# A nanobody against UPF0102 protein DRI71_00315: design review

The target is UPF0102 protein DRI71_00315 from Bacteroidota, and the binder is a nanobody (VHH) of 121 residues. Numbering is sequential along each chain, not an antibody scheme.

Target sequence: MINRKRIGDRGEDNAVNFLLANGYEVLQRNFRFGRGEVDIIAQKSEILVFIEVKTRKNTNYGYPETFLSEPQQERIHLAAEEYVIQNKWQGNIRFDIISILWDADTSNFEHFEDAF

Starting nanobody: QVQLVESGGGLVQAGGSLRLSCAASGFTSSNYIAHWYRQAPGKEREWVAAITSRGARTHYADSVKGRFTISRDNAKNTVYLQMNSLKPEDTAVYYCNVIAPVGGSSYLSYWGQGTQVTVSS

The two are predicted to dock like this:
Amino acid sequence: MINRKRIGDRGEDNAVNFLLANGYEVLQRNFRFGRGEVDIIAQKSEILVFIEVKTRKNTNYGYPETFLSEPQQERIHLAAEEYVIQNKWQGNIRFDIISILWDADTSNFEHFEDAF
Amino acid sequence: QVQLVESGGGLVQAGGSLRLSCAASGFTSSNYIAHWYRQAPGKEREWVAAITSRGARTHYADSVKGRFTISRDNAKNTVYLQMNSLKPEDTAVYYCNVIAPVGGSSYLSYWGQGTQVTVSS
Repeated sequence: MINRKRIGDRGEDNAVNFLLANGYEVLQRNFRFGRGEVDIIAQKSEILVFIEVKTRKNTNYGYPETFLSEPQQERIHLAAEEYVIQNKWQGNIRFDIISILWDADTSNFEHFEDAF
Repeated sequence: QVQLVESGGGLVQAGGSLRLSCAASGFTSSNYIAHWYRQAPGKEREWVAAITSRGARTHYADSVKGRFTISRDNAKNTVYLQMNSLKPEDTAVYYCNVIAPVGGSSYLSYWGQGTQVTVSS
């Protein structure tokens, strides 16, 4: 029996479960380098994916480009470069956003591939 | 059109030095991560060194640390591998690999054709 957690308690855990259900291998969480942090680093096939998780609490949706400021994007990119060279990754990479909308007792996931 | 061309390989005596170049053309910026790899006959391709897009961070395989230096000149879109104290075990085809942005948010991996380095004893 799956031990359920409150949906609002851990949005990032929910994003990991979403990725696993969609065929991703989750390689690392909360990778930090300098001022940068990447929420989730995952792989599907031959693509290494750096994922930022955004939790929203209302029904108003934004486009992916409005989820991250330019300084946030830069910090994530710098941390990703360090991960790539530390792990000798030679393939393609991609930057994604997973948006989680909490609406009362439910959550809705939207996965924006190649978002930033 | 993106192209990577390695050069600077050749025949050298053990203890000698060579400098390899990887000229990148067709890129609109220097915003790419670069690696050097090598492959000896009958062996799998082996990672050698890496450098970040701005040159601030470098990493080396243990087998070459202290002897090889990766660097880059972003004005010329060229990545270098200075190889000192060469050993016969360094004999291989050396490949340049870059991971570069292509419009939007995706980064793609590109490879050069390689340059032969032969170290004789």

## The site on the target

The site combines a helix, a strand edge and two loops. The helix presents acidic residues (E74, E81, E82) beside H77 and the greasy L78, V84 and I85. A loop from K88 to N92 leads into the strand residues I93, R94 and F95, with F33 on a neighbouring strand. The C-terminal residues D114, A115 and F116 complete the surface.

In the starting model, the nanobody's CDR2 lies over the helix and its CDR3 runs along the loop and strand. CDR1 and a few framework residues fill the space between: I33 sits on E81 and V84, H35 and Y37 bond to the loop backbone, and W47 rests on K88.

All the structures here, and all the effects on binding, are computed and not measured, so whether any of these designs binds is unknown.

## CDR2 over the acidic helix, and the tip of CDR3

The first variant is R57L, in CDR2. From what the model says, R57L likely diminishes binding. In the parent sequence, R57 forms a salt bridge with target E82 and lies against F33. Leucine cannot pair with an acid, which probably accounts for the loss, although the variant's modelled pose is too uncertain to read its new contacts. R57 stays.

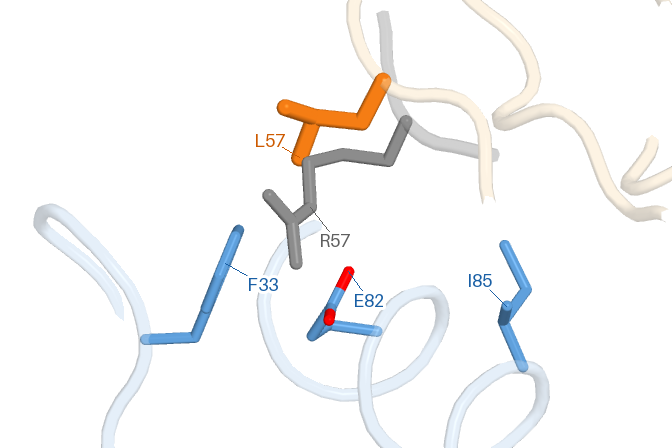
Close-up of R57L with target residues F33, E82 and I85; the old side chain is gray, the new one orange and the target's residues blue. Each close-up shows one of several predicted models, with close polar atoms joined by dashes; the discussion ignores those that don't recur across predictions.

S106F changes a small polar residue near the tip of CDR3. It appears to have no real effect on predicted binding to the target. S106 bonds to target D114 through both its backbone and its side chain. F106 keeps the backbone bond and gives up the other, while its ring covers I47, N92 and R94, and the neighbouring Y107 picks up contact with H77. The gains and losses probably offset each other. The parent sequence is unchanged.

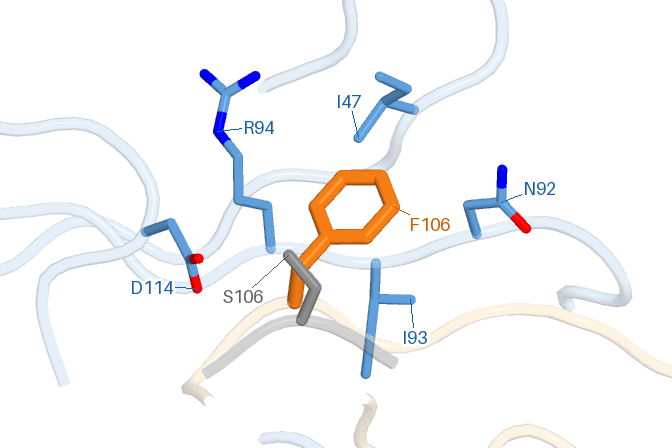
Close-up of S106F with target residues I47, N92, I93, R94 and D114.

S53T adds one methyl group in CDR2. When it is introduced, the modelled complex with the target is much weaker. S53 bonds to target E81 through its backbone and its side chain. Threonine keeps the hydroxyl, so the added bulk is the likelier problem, but the model settles on no reliable placement that would show it. S53 is retained.

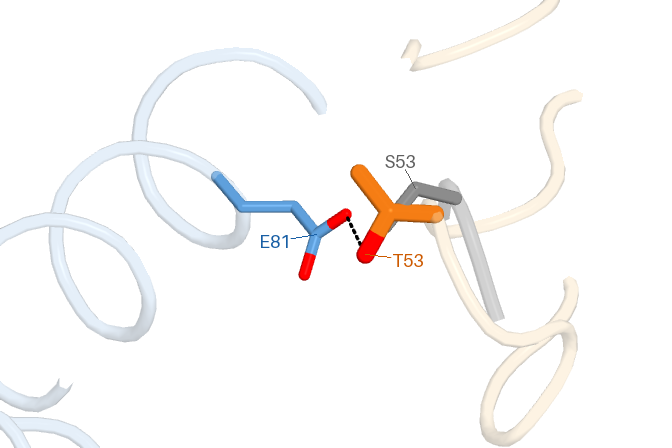
Close-up of S53T with target residue E81.

## CDR3 along the loop and strand

I99A trims a greasy side chain in CDR3. On this prediction, I99A would make binding much weaker. I99 fills a space formed by target W89, Q90 and I93. Alanine is too small to cover the same surface, a plausible reason for the drop, and the binding pose itself becomes doubtful. The parent sequence keeps I99.

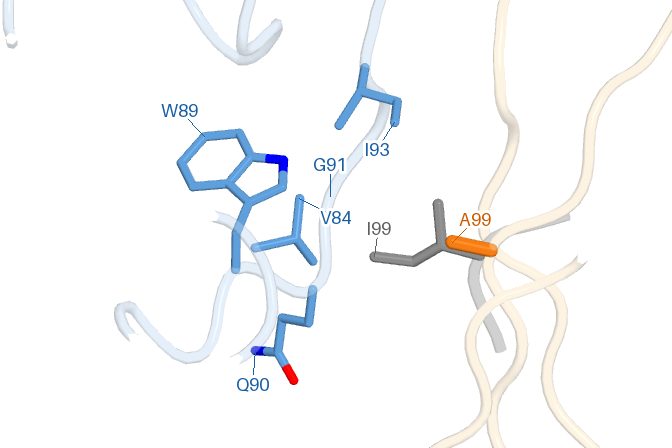
Close-up of I99A with target residues V84, W89, Q90, G91 and I93.

L108K, further along CDR3, exchanges a greasy side chain for a longer, charged one. From what the model says, it likely diminishes binding. L108 rests against target N92, which offers lysine no opposite charge. That may be why the change is unfavourable, though the uncertain pose leaves the new contacts unknown. L108 remains.

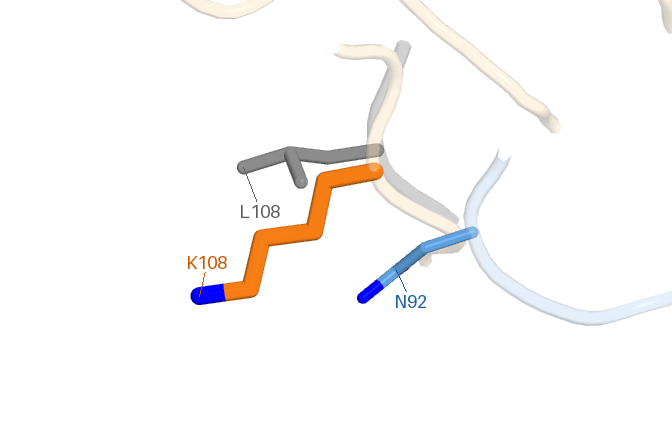
Close-up of L108K with target residue N92.

## The CDR2 turn and its CDR1 neighbour

S53G returns to the CDR2 position that faces E81, this time removing the side chain. S53G appears to improve predicted binding to the target. The side chain's bond to E81 goes, but the backbone bond stays, and the adjacent R54 now lies against H77 and E81 and adds a backbone bond to E81. Glycine's small size probably lets the turn sit closer to the helix. S53G is carried forward into the parent sequence.

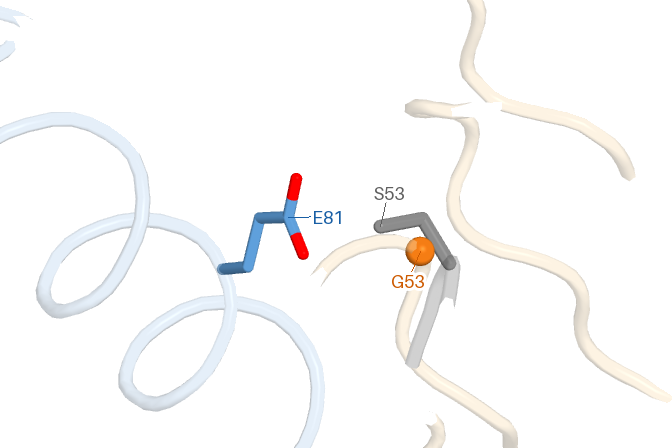
Close-up of S53G with target residue E81.

R54K tests that neighbouring arginine. When R54K is introduced, the modelled complex with the target is much weaker. In the new parent sequence, R54 forms salt bridges with target E74 and E81 and covers H77 and L78. K54 has the same charge but scarcely reaches E81, and Y107 loses its contacts with H77. Positive charge alone seems not to be enough here; arginine's larger, flatter head group probably matters. R54 stays.

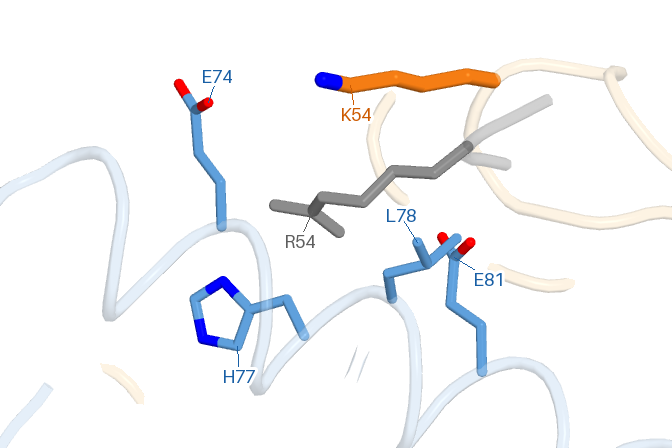
Close-up of R54K with target residues E74, H77, L78 and E81.

T52I puts a larger, fully greasy side chain in CDR2. On this prediction, T52I would make binding much weaker. T52 sits against target E81 and I85. Isoleucine might suit I85, but it is a poorer neighbour for the charged E81, and its extra bulk may not fit. With no dependable pose for the variant, this remains a guess. T52 is kept.

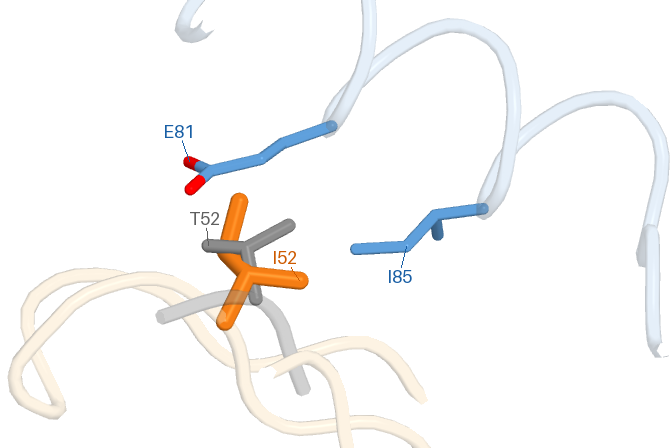
Close-up of T52I with target residues E81 and I85.

N31Y enlarges a CDR1 residue at the edge of the site. From what the model says, it likely diminishes binding. N31 makes only marginal contact with target E81, and Y31 does little more, grazing E74 and E81. Meanwhile H35 loses its packing on I85, and R57 loses a bond to the backbone of L78. The large ring may disturb its surroundings without earning contact of its own. N31 remains.

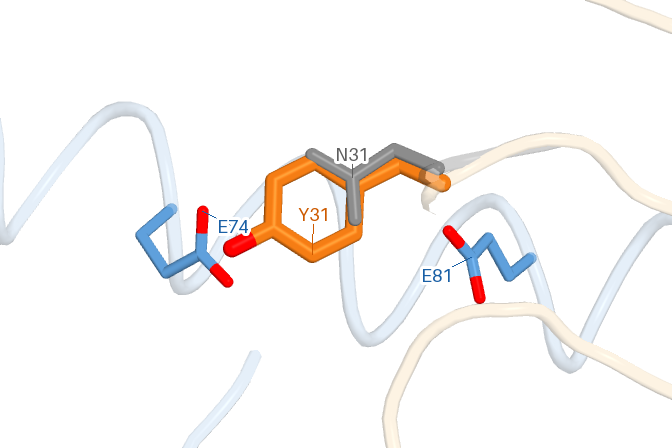
Close-up of N31Y with target residues E74 and E81.

## CDR3 against the 90–92 loop

S109P replaces a serine at the end of CDR3. S109P appears to impair predicted binding to the target severely. The side chain of S109 bonds to the backbone of target Q90, and its backbone bonds to N92. P109 still touches Q90, G91 and N92 but makes neither bond, as expected of a residue with no hydroxyl and no backbone N–H. Bonds from H35 and Y37 to the loop backbone disappear as well. S109 stays.

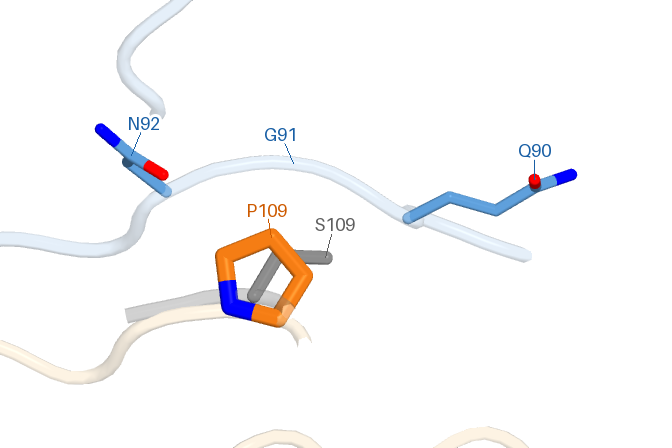
Close-up of S109P with target residues Q90, G91 and N92.

S106R places a long, positive side chain near the CDR3 tip. When S106R is introduced, the modelled complex with the target is no different. R106 trades the two hydrogen bonds of S106 for a salt bridge with target D114, but it also comes near R94, which carries the same charge. The attraction and the repulsion may roughly cancel. The parent sequence is unchanged.

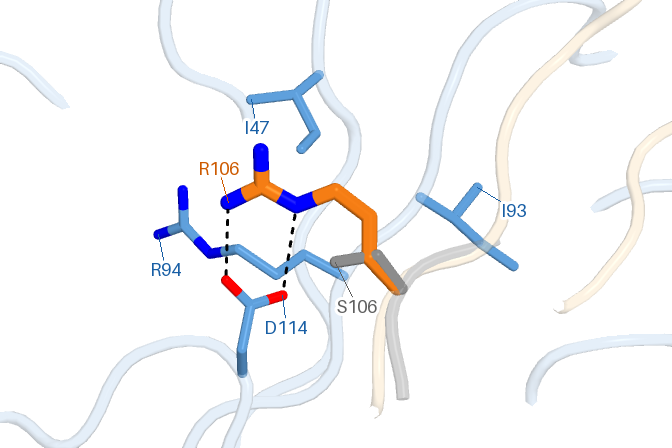
Close-up of S106R with target residues I47, I93, R94 and D114.

N97T alters the base of CDR3. On this prediction, N97T would make binding weaker. N97 only just meets target Q90, and T97 has no lasting contact with the target. R57, far away in CDR2, also loses its bond to the backbone of L78. These small changes do not really explain the result. N97 is retained.

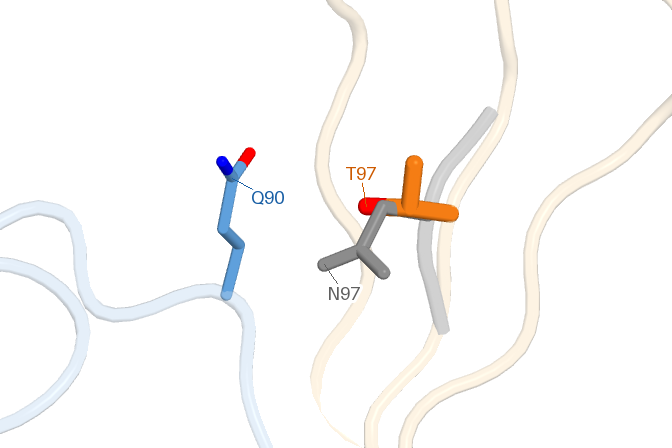
Close-up of N97T with target residue Q90.

## The CDR2 turn beside L78

G55L adds a greasy side chain where the CDR2 turn has none. From what the model says, it likely enhances binding. G55 has no steady contact with the target, whereas L55 lies against L78. R57 gains packing on E82 but loses its bond to the backbone of L78, and H59 loses its bond to E82. Pairing one greasy side chain with another probably outweighs those losses. G55L joins S53G in the parent sequence.

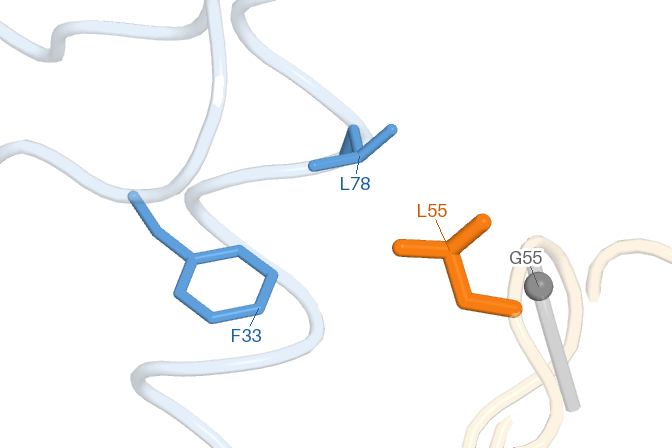
Close-up of G55L with target residues F33 and L78.

## CDR3 in the new parent sequence

S109P is tried again in this changed background. It again appears to impair predicted binding to the target severely. P109 touches G91 and N92 but loses the bonds to Q90 and N92, and H35 gives up its bond to the backbone of W89. S105 gains a bond to the backbone of F116, which evidently does not compensate. The same inference holds: proline cannot supply the bonds that serine makes. S109 stays.

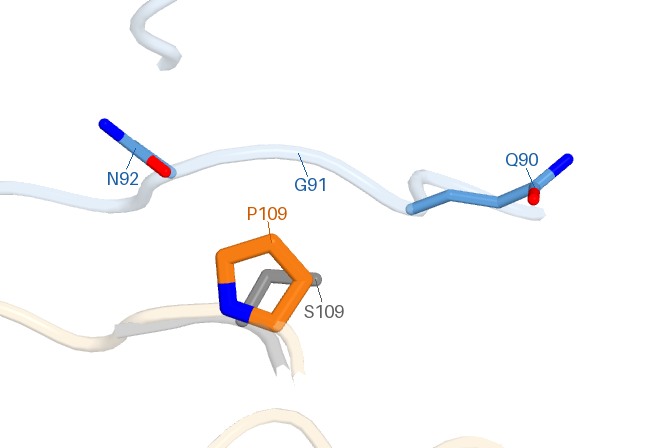
Close-up of S109P in the updated parent sequence, with target residues Q90, G91 and N92.

S106N substitutes a slightly larger polar residue. When S106N is introduced, the modelled complex with the target is no different. In this parent sequence, S106 touches R94 and F95 and bonds to D114 and to the backbone of F95. N106 hardly meets D114, though N97 gains contact with Q90. So much lost contact would suggest a penalty, and the contacts do not explain why none appears. S106 is kept.

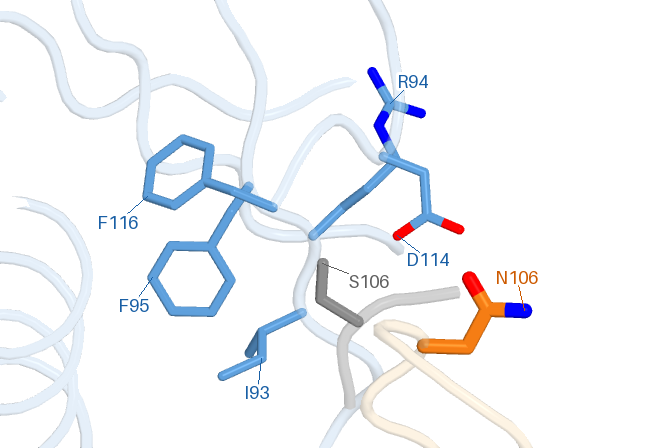
Close-up of S106N with target residues I93, R94, F95, D114 and F116.

## Position 53 and position 109

G53E puts an acid at the CDR2 turn. On this prediction, G53E would make binding much weaker. G53 gives target E81 a backbone bond; E53 loses it and brings a second negative charge close to E81. Repulsion between the two is the likely cause. G53 stays.

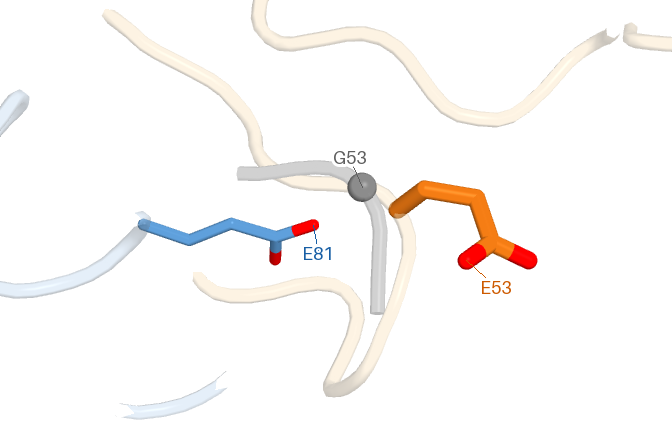
Close-up of G53E with target residue E81.

S109T keeps the hydroxyl at position 109 and adds a methyl group. From what the model says, S109T likely diminishes binding. T109 retains every contact of S109: the bonds to Q90 and N92 and the packing on G91. The contacts therefore do not explain the loss, though slight crowding by the methyl group is possible. S109 remains.

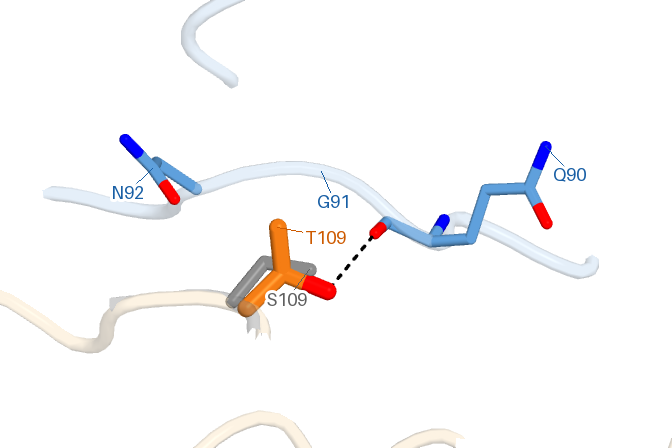
Close-up of S109T with target residues Q90, G91 and N92.

G53F tries a large aromatic ring at the CDR2 turn. It appears to impair predicted binding to the target. The backbone bond to E81 survives, but the ring adds no lasting contact, and H35 loses its packing on K88. Bulk is again the probable fault. G53 is kept.

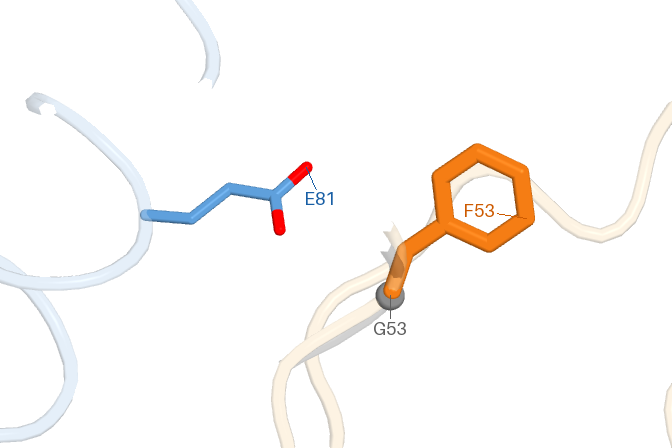
Close-up of G53F with target residue E81.

## The CDR3 tip beside the C-terminus

S105G removes a small side chain next to position 106. When S105G is introduced, the modelled complex with the target is tighter. S105 makes only slight contact with target D114. G105 forms backbone-to-backbone hydrogen bonds with F95 and D114, plus a backbone bond to the D114 side chain. Glycine's freedom of movement probably helps the loop come close enough. S105G enters the parent sequence.

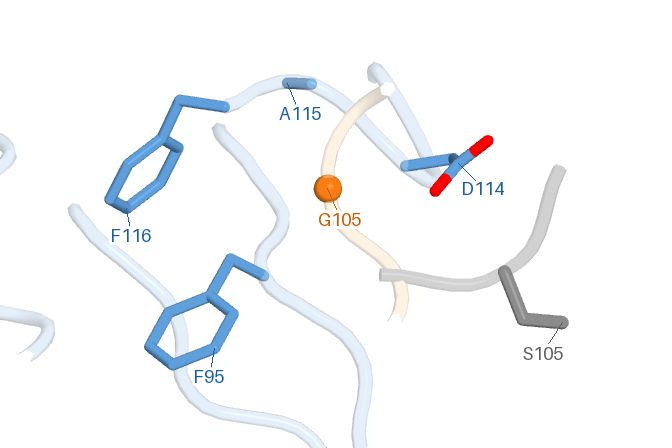
Close-up of S105G, with the old binder laid onto the new pose, and target residues F95, D114, A115 and F116.

## The resulting design

The best design carries S53G/G55L/S105G. Its predicted binding is far better than that of the starting nanobody, and its modelled interface is confident.

Best design: QVQLVESGGGLVQAGGSLRLSCAASGFTSSNYIAHWYRQAPGKEREWVAAITGRLARTHYADSVKGRFTISRDNAKNTVYLQMNSLKPEDTAVYYCNVIAPVGGGSYLSYWGQGTQVTVSS

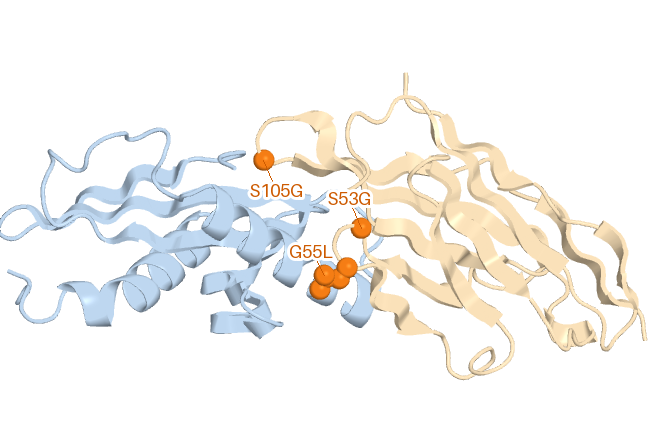
The whole final complex, with the target pale blue, the binder pale orange and the side chains that differ from the start shown as orange spheres.

## What this target wants from a binder

The predictions favor a CDR2 that sits close to the acidic helix. Position 53 should be glycine: serine is weaker, and threonine, phenylalanine and glutamate are all unfavourable. Position 54 needs arginine for E74 and E81, since lysine falls short. Position 57 also favors arginine, facing E82, though leucine is the only alternative tried. Position 55 gains from a leucine against L78, and threonine at 52 is preferred to isoleucine.

In CDR3, position 99 needs a greasy side chain large enough to fill the space by W89 and I93, and position 108 favors leucine over lysine. Position 109 should stay serine; proline fails in two backgrounds, and even threonine costs something. Position 105 favors glycine, whose backbone meets F95 and D114. Position 106 is tolerant: phenylalanine, arginine and asparagine all come out level with serine, so it is a poor place to seek gains but a possible one for adjusting other properties.

I33, H35, Y37, W47 and W111 also touch the target, but no variant tests them, so their importance rests on modelled contacts alone. At the edges, N31 and N97 are best left as they are, although the reason is unclear for N97.

The main things to avoid are negative charge near E81, bulk at position 53, and proline where the CDR3 backbone has to bond to the 90–92 loop.